# Mutations in a nanobody against a bacterial CDGSH domain protein

The target was a bacterial iron-binding zinc finger CDGSH type domain-containing protein.

Target sequence: MNDEPTVTITPKANGPLLVEGPCRVQRPDGTPIPVPPRKDGSPAQVVVLCRCGGSATKPFCDGSHKRNGFTDAPREAAAPTG

Starting nanobody (VHH), numbered sequentially along the chain: DVQLVESGGGLVQPGGSLRLSCVASGFTVSDYAVGWVRQAPGKGLEWVSYINDKGNSYYADSVEGRFAISRDNAKNTLYLQMNRLKPEDTAVYYCAKEYDDDEYDYYIMFEIAGQGTQVTVSS

All structures and binding effects described here were inferred by computation rather than observed.

## Y107Q and I108V

The first variant combined Y107Q with I108V, and predicted binding was stronger. Glutamine gave up tyrosine's contacts with target A44 and V47 but still touched P36 and V48 and hydrogen-bonded to the V48 backbone. Valine, like isoleucine, paired its backbone with target P37 and lay against R38 and K39. Smaller side chains thus preserved both hydrogen bonds, although the contacts did not explain the gain. This variant became the current lead.

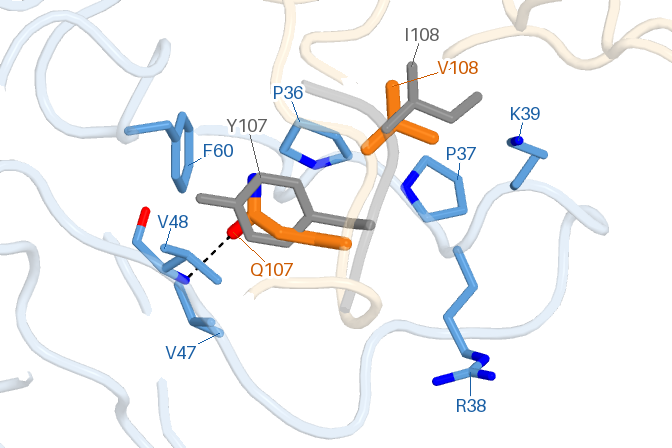
Y107Q and I108V near target P36–K39, V47 and V48, with old side chains gray, new ones orange and target residues blue. Here and below, any dashes link polar atoms that lie close in one sampled model; the text counts only contacts that most of the models share.

## F110S

With F110S, predicted affinity fell sharply. In the current lead, the binder's F110 rested on target P36 while its backbone hydrogen-bonded to T57. The serine variant could not be placed reliably on the target, perhaps because a small polar group cannot replace an aromatic ring against proline.

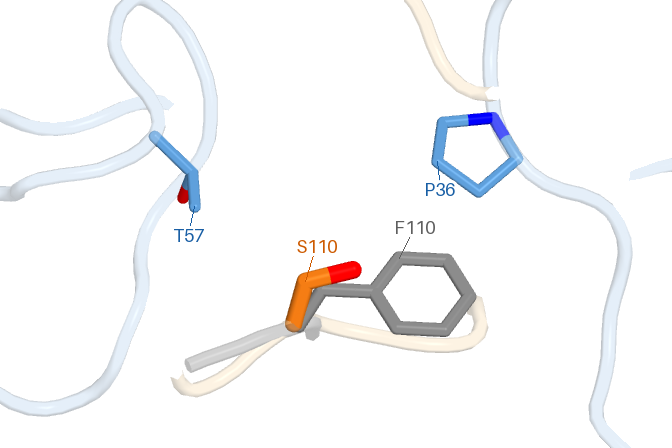
F110S beside target P36 and T57.

## F110T

F110T made the modelled interaction much weaker than that of the current lead, and again no dependable binding mode emerged. Threonine has one more methyl group than serine, apparently too little to stand in for the ring at target P36.

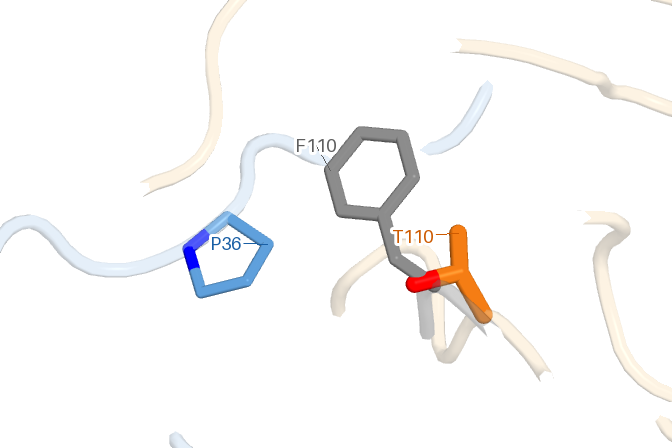
F110T next to target P36.

## Y50I and V108Y

The pair Y50I and V108Y was inferior by the score. Isoleucine still touched target P37 but lost tyrosine's contact with K39 and its hydrogen bond to the R38 backbone. The binder's new Y108 bonded to the backbone of target K39, while binder N52 and D53 lost their bonds to that lysine and D100 gained a salt bridge to it. This exchange around the target loop seemingly cost more than it returned.

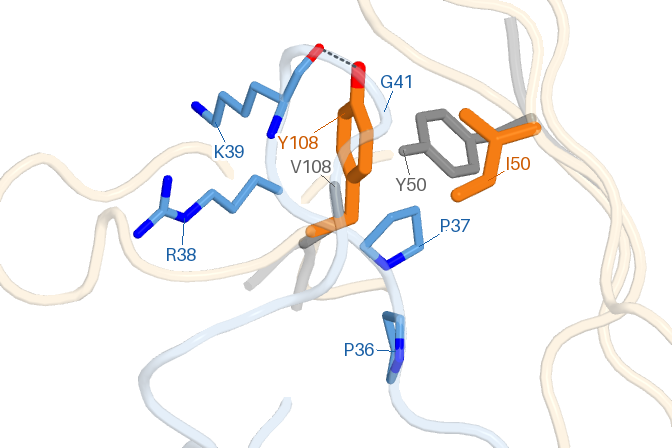
Y50I and V108Y around target P36–K39 and G41.

## N52T and Q107L

Predicted binding was much weaker with N52T and Q107L, and the complex could not be modelled with confidence. In the current lead, binder N52 and Q107 hydrogen-bonded to the backbones of target K39 and V48, respectively. Leucine has no side-chain group for such a bond and threonine has a shorter reach than asparagine, so either mutation could have been responsible.

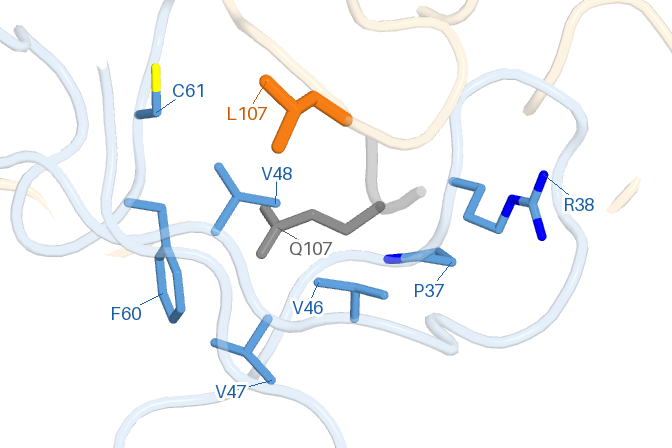
Q107L among target P37, R38, V46–V48, F60 and C61.

## Y58N and F110M

Predicted affinity fell when Y58N was combined with F110M. Tyrosine had covered target D40 and G41 and bonded to the D40 backbone, whereas the shorter asparagine touched only P37. Methionine left target P36 and merely grazed T57, C61 and D62. Both aromatic contacts were therefore gone, a plausible cause of the decline.

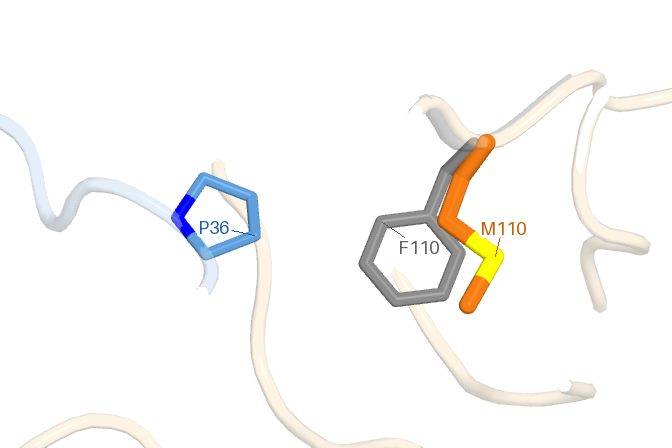
F110M beside target P36.

## E111D

The single mutation E111D made the modelled interaction stronger. Aspartate retained glutamate's salt bridge to target R67, although it sat near the like-charged D62, and binder D105 gained a contact with target Q45. The shorter, less flexible side chain may have held the bridge at a lower entropic cost, but the contacts gave no clear explanation. E111D joined Y107Q and I108V in the current lead.

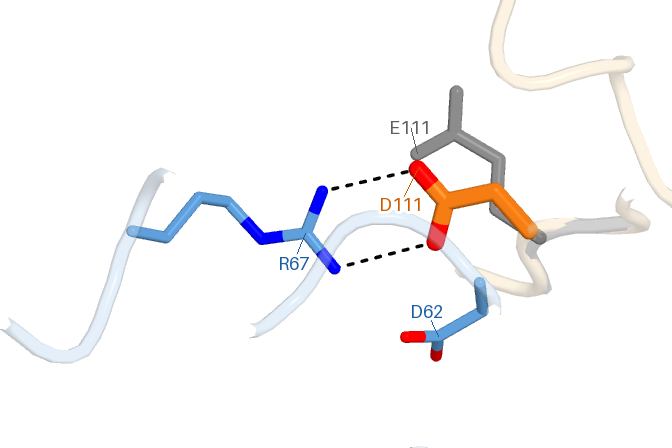
E111D with target D62 and R67.

## Q107Y

Restoring tyrosine through Q107Y caused a large fall in predicted affinity. In the updated lead, glutamine nestled among target V35, P36, V47, V48 and F60, hydrogen-bonded to the V48 backbone and paired its own backbone with V46. The tyrosine variant gave no trustworthy structure, suggesting that this enclosed site suited a slender amide better than a bulky ring.

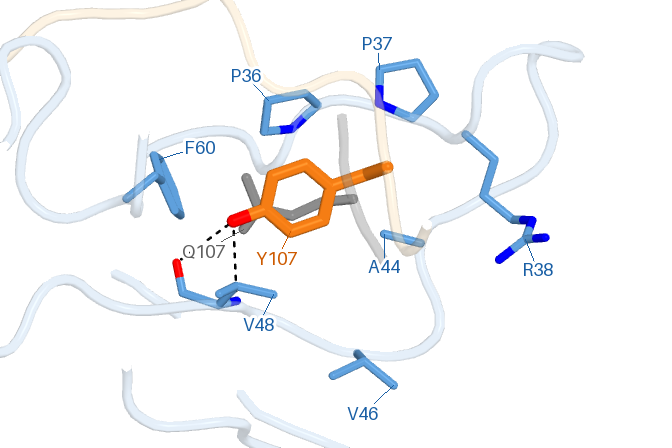
Q107Y among target P36–R38, A44, V46, V48 and F60.

## F110I

F110I was far inferior to the current lead by the score, and its placement on the target was uncertain. Because isoleucine is nonpolar, hydrophobicity alone appeared insufficient here. The flat face that phenylalanine presented to target P36 probably mattered too.

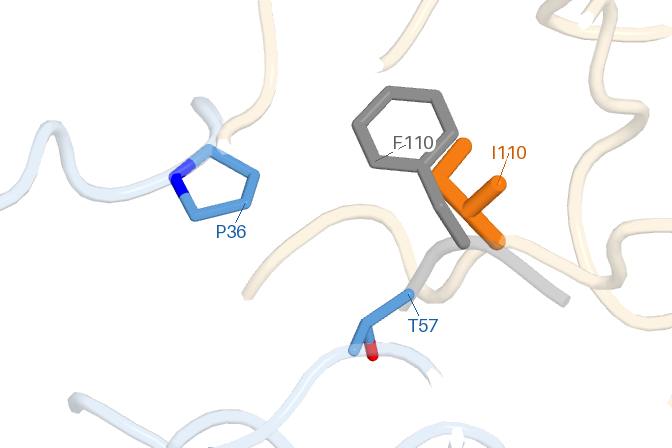
F110I near target P36 and T57.

## Y58H and M109W

Together, Y58H and M109W made predicted binding much weaker, leaving no reliable model to inspect. In the current lead, binder Y58 met target D40 and G41, and binder M109 lay against target V48 and C61. A rigid indole may not have fitted where flexible methionine did, although its effect was not isolated.

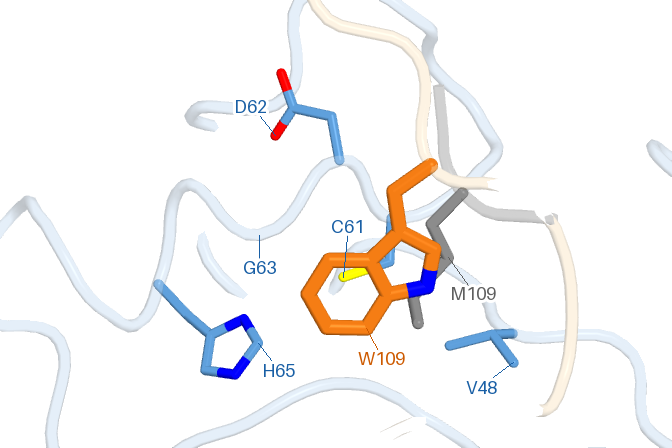
M109W near target V48, C61–G63 and H65.

## Y104W and D105Q

The modelled interaction got weaker with Y104W and D105Q. The backbone of binder Y104 had hydrogen-bonded to target R38, which tryptophan only brushed. Glutamine kept aspartate's backbone pairing with target Q45 and V46 but, being neutral, lost its salt bridge to R38. A looser hold on that arginine probably contributed, and the bridge from binder E46 to target R27 also disappeared.

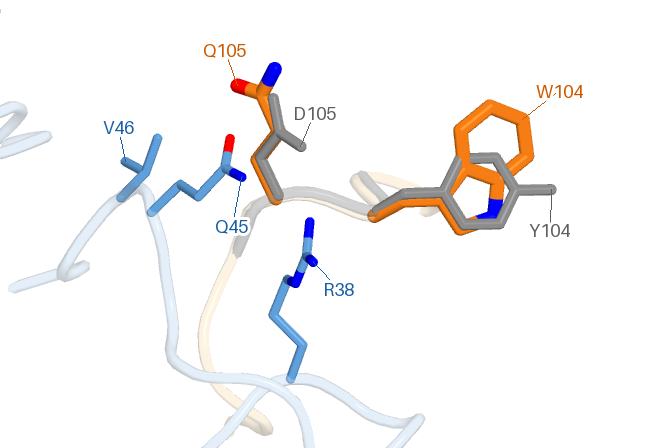
Y104W and D105Q with target R38, Q45 and V46.

## Y99F and Y106W

Y99F with Y106W sent predicted affinity steeply down. Phenylalanine preserved the contacts with target D62, G63 and K66, and tryptophan kept those with L18, V46 and V48 while adding K12. Binder E103 gained a salt bridge to target K12, and binder D105 lost its packing against target Q45. These modest differences did not account for so large a fall.

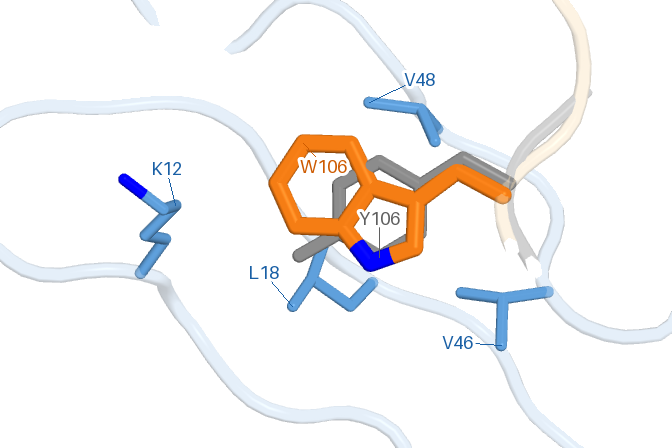
Y106W among target K12, L18, V46 and V48.

## Q107Y and F110L

The variant carrying Q107Y and F110L was far inferior by the score and yielded no convincing complex. Both replaced residues had touched target P36. Since Q107Y alone had already caused a large loss, this result said little about leucine itself.

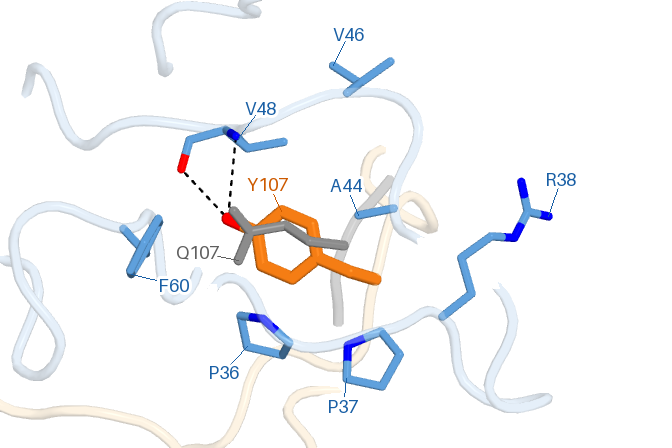
Q107Y with target P36–R38, A44, V46, V48 and F60.

## A33Q and E98Y

Predicted binding became much weaker after A33Q and E98Y, and the binding geometry was unresolved. In the current lead, both binder positions touched target K39, with E98 forming a salt bridge. Removing that negative charge while enlarging both side chains may have left the lysine crowded and less well compensated.

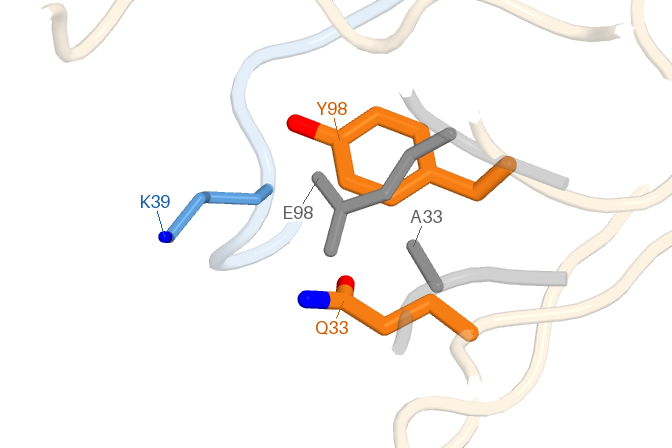
A33Q and E98Y around target K39.

## A33V and Q107Y

Combining A33V with Q107Y lowered predicted affinity. Valine kept alanine's contact with target K39, which traded a salt bridge with binder D53 for one with D100. Tyrosine still bonded to the backbone of target V48 and reached A44, but lost glutamine's backbone pairing with V46 and its contact with F60. The fall was smaller than with Q107Y alone, suggesting that valine helped in this background.

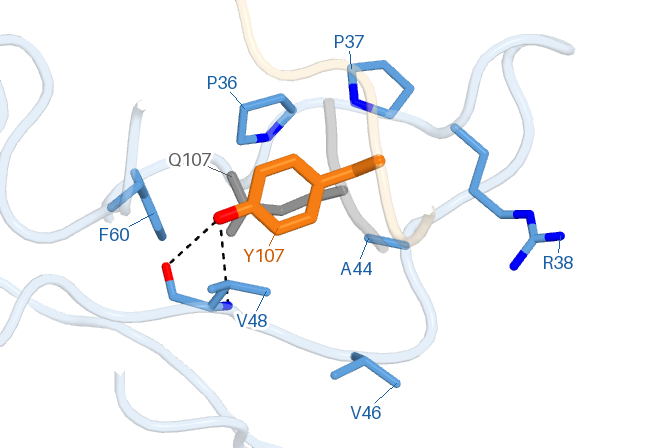
Q107Y beside target P36–R38, A44, V46, V48 and F60.

## F110S in the E111D background

F110S, now made in the lead containing E111D, again left the modelled interaction much weaker. No credible arrangement of the two proteins was found. The neighbouring aspartate apparently did nothing to relieve the binder's dependence on a ring against target P36.

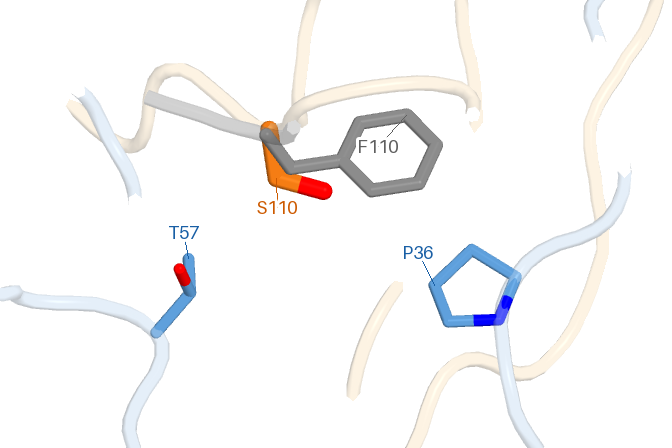
F110S with target P36 and T57.

## Y50E and E98Y

With Y50E and E98Y, predicted affinity dropped far below that of the current lead, and the structure was too uncertain to interpret. The mutations removed the tyrosine that lay against target P37 and K39 and bonded to the R38 backbone, along with the glutamate that bridged to K39. Ring and charge seemingly could not trade places.

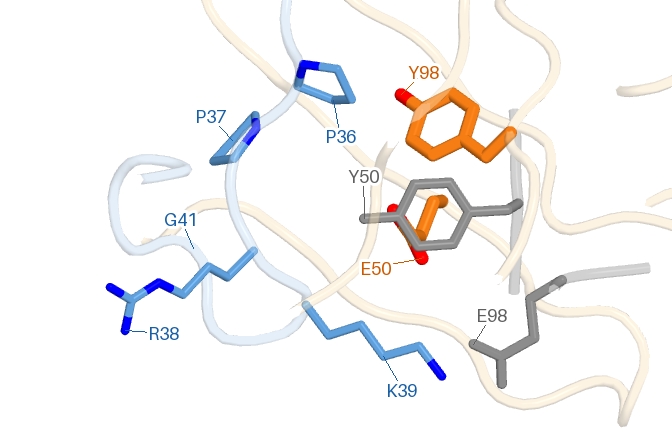
Y50E and E98Y near target P36–K39 and G41.

## A33V and Y58H

Pairing A33V with Y58H made predicted binding much stronger. Valine stayed against target K39, and histidine reproduced tyrosine's contacts with D40 and G41, including the hydrogen bond to the D40 backbone. Elsewhere, binder Y104 gained a hydrogen bond to target D40, binder Y99 reached target H65, and binder D100 replaced D53 in bridging to target K39. The pair may have seated the target loop more snugly, although neither mutation was tested alone on this lead. Both were carried forward.

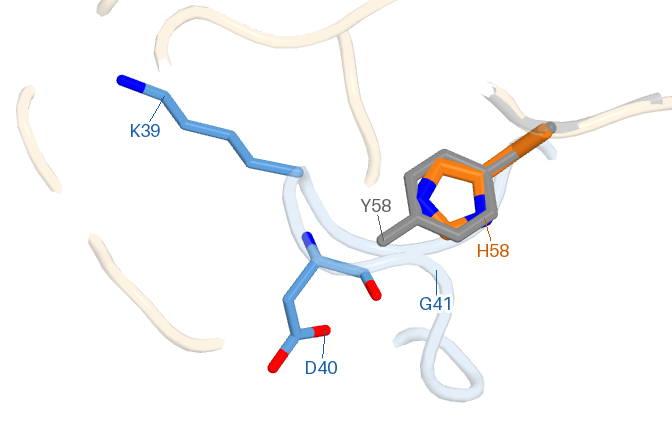
Y58H beside target K39, D40 and G41.

## A33V, Y58H, Y107Q, I108V and E111D together

The best design overall carried these five mutations. It was far superior to the starting nanobody by the score, and its interface was predicted with moderate confidence.

Final sequence: DVQLVESGGGLVQPGGSLRLSCVASGFTVSDYVVGWVRQAPGKGLEWVSYINDKGNSHYADSVEGRFAISRDNAKNTLYLQMNRLKPEDTAVYYCAKEYDDDEYDYQVMFDIAGQGTQVTVSS

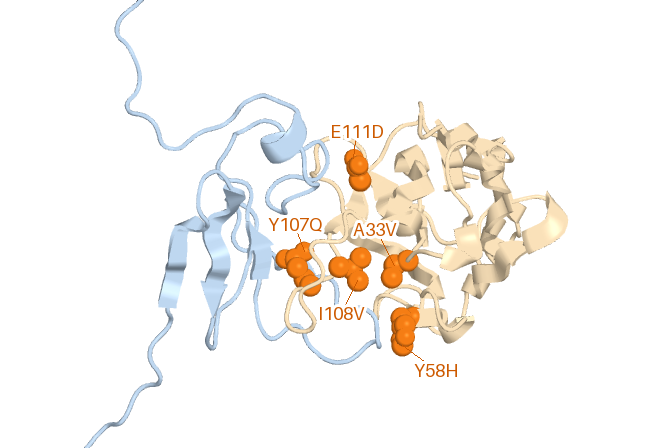
The final complex, with the target pale blue, the binder pale orange and side chains that differ from the start shown as orange spheres.

The predictions favored a binder that surrounded the target loop from P36 to G41. Target K39 was met by a compact nonpolar residue, binder V33, and by the acidic E98 and D100. Binder Y50, N52 and H58 offered hydrogen bonds to the loop's backbone, while binder V108 paired its own backbone with target P37. Beside target P36, the models preferred glutamine at binder position 107 and phenylalanine at 110. Further out, binder Y106 and M109 covered the nonpolar surface around target V48, and aspartates at binder positions 105 and 111 matched target R38 and R67.

The clearest mutations to avoid were serine, threonine or isoleucine at binder position 110 and a return to tyrosine at 107. The predictions also disfavored variants that removed Y50, N52 or the charges at 98 and 105, or placed tryptophan at 104, 106 or 109, although these binder mutations were tested only in pairs. Overall, predicted affinity appeared to depend more on close fit, hydrogen bonds to the target backbone and paired charges than on added bulk.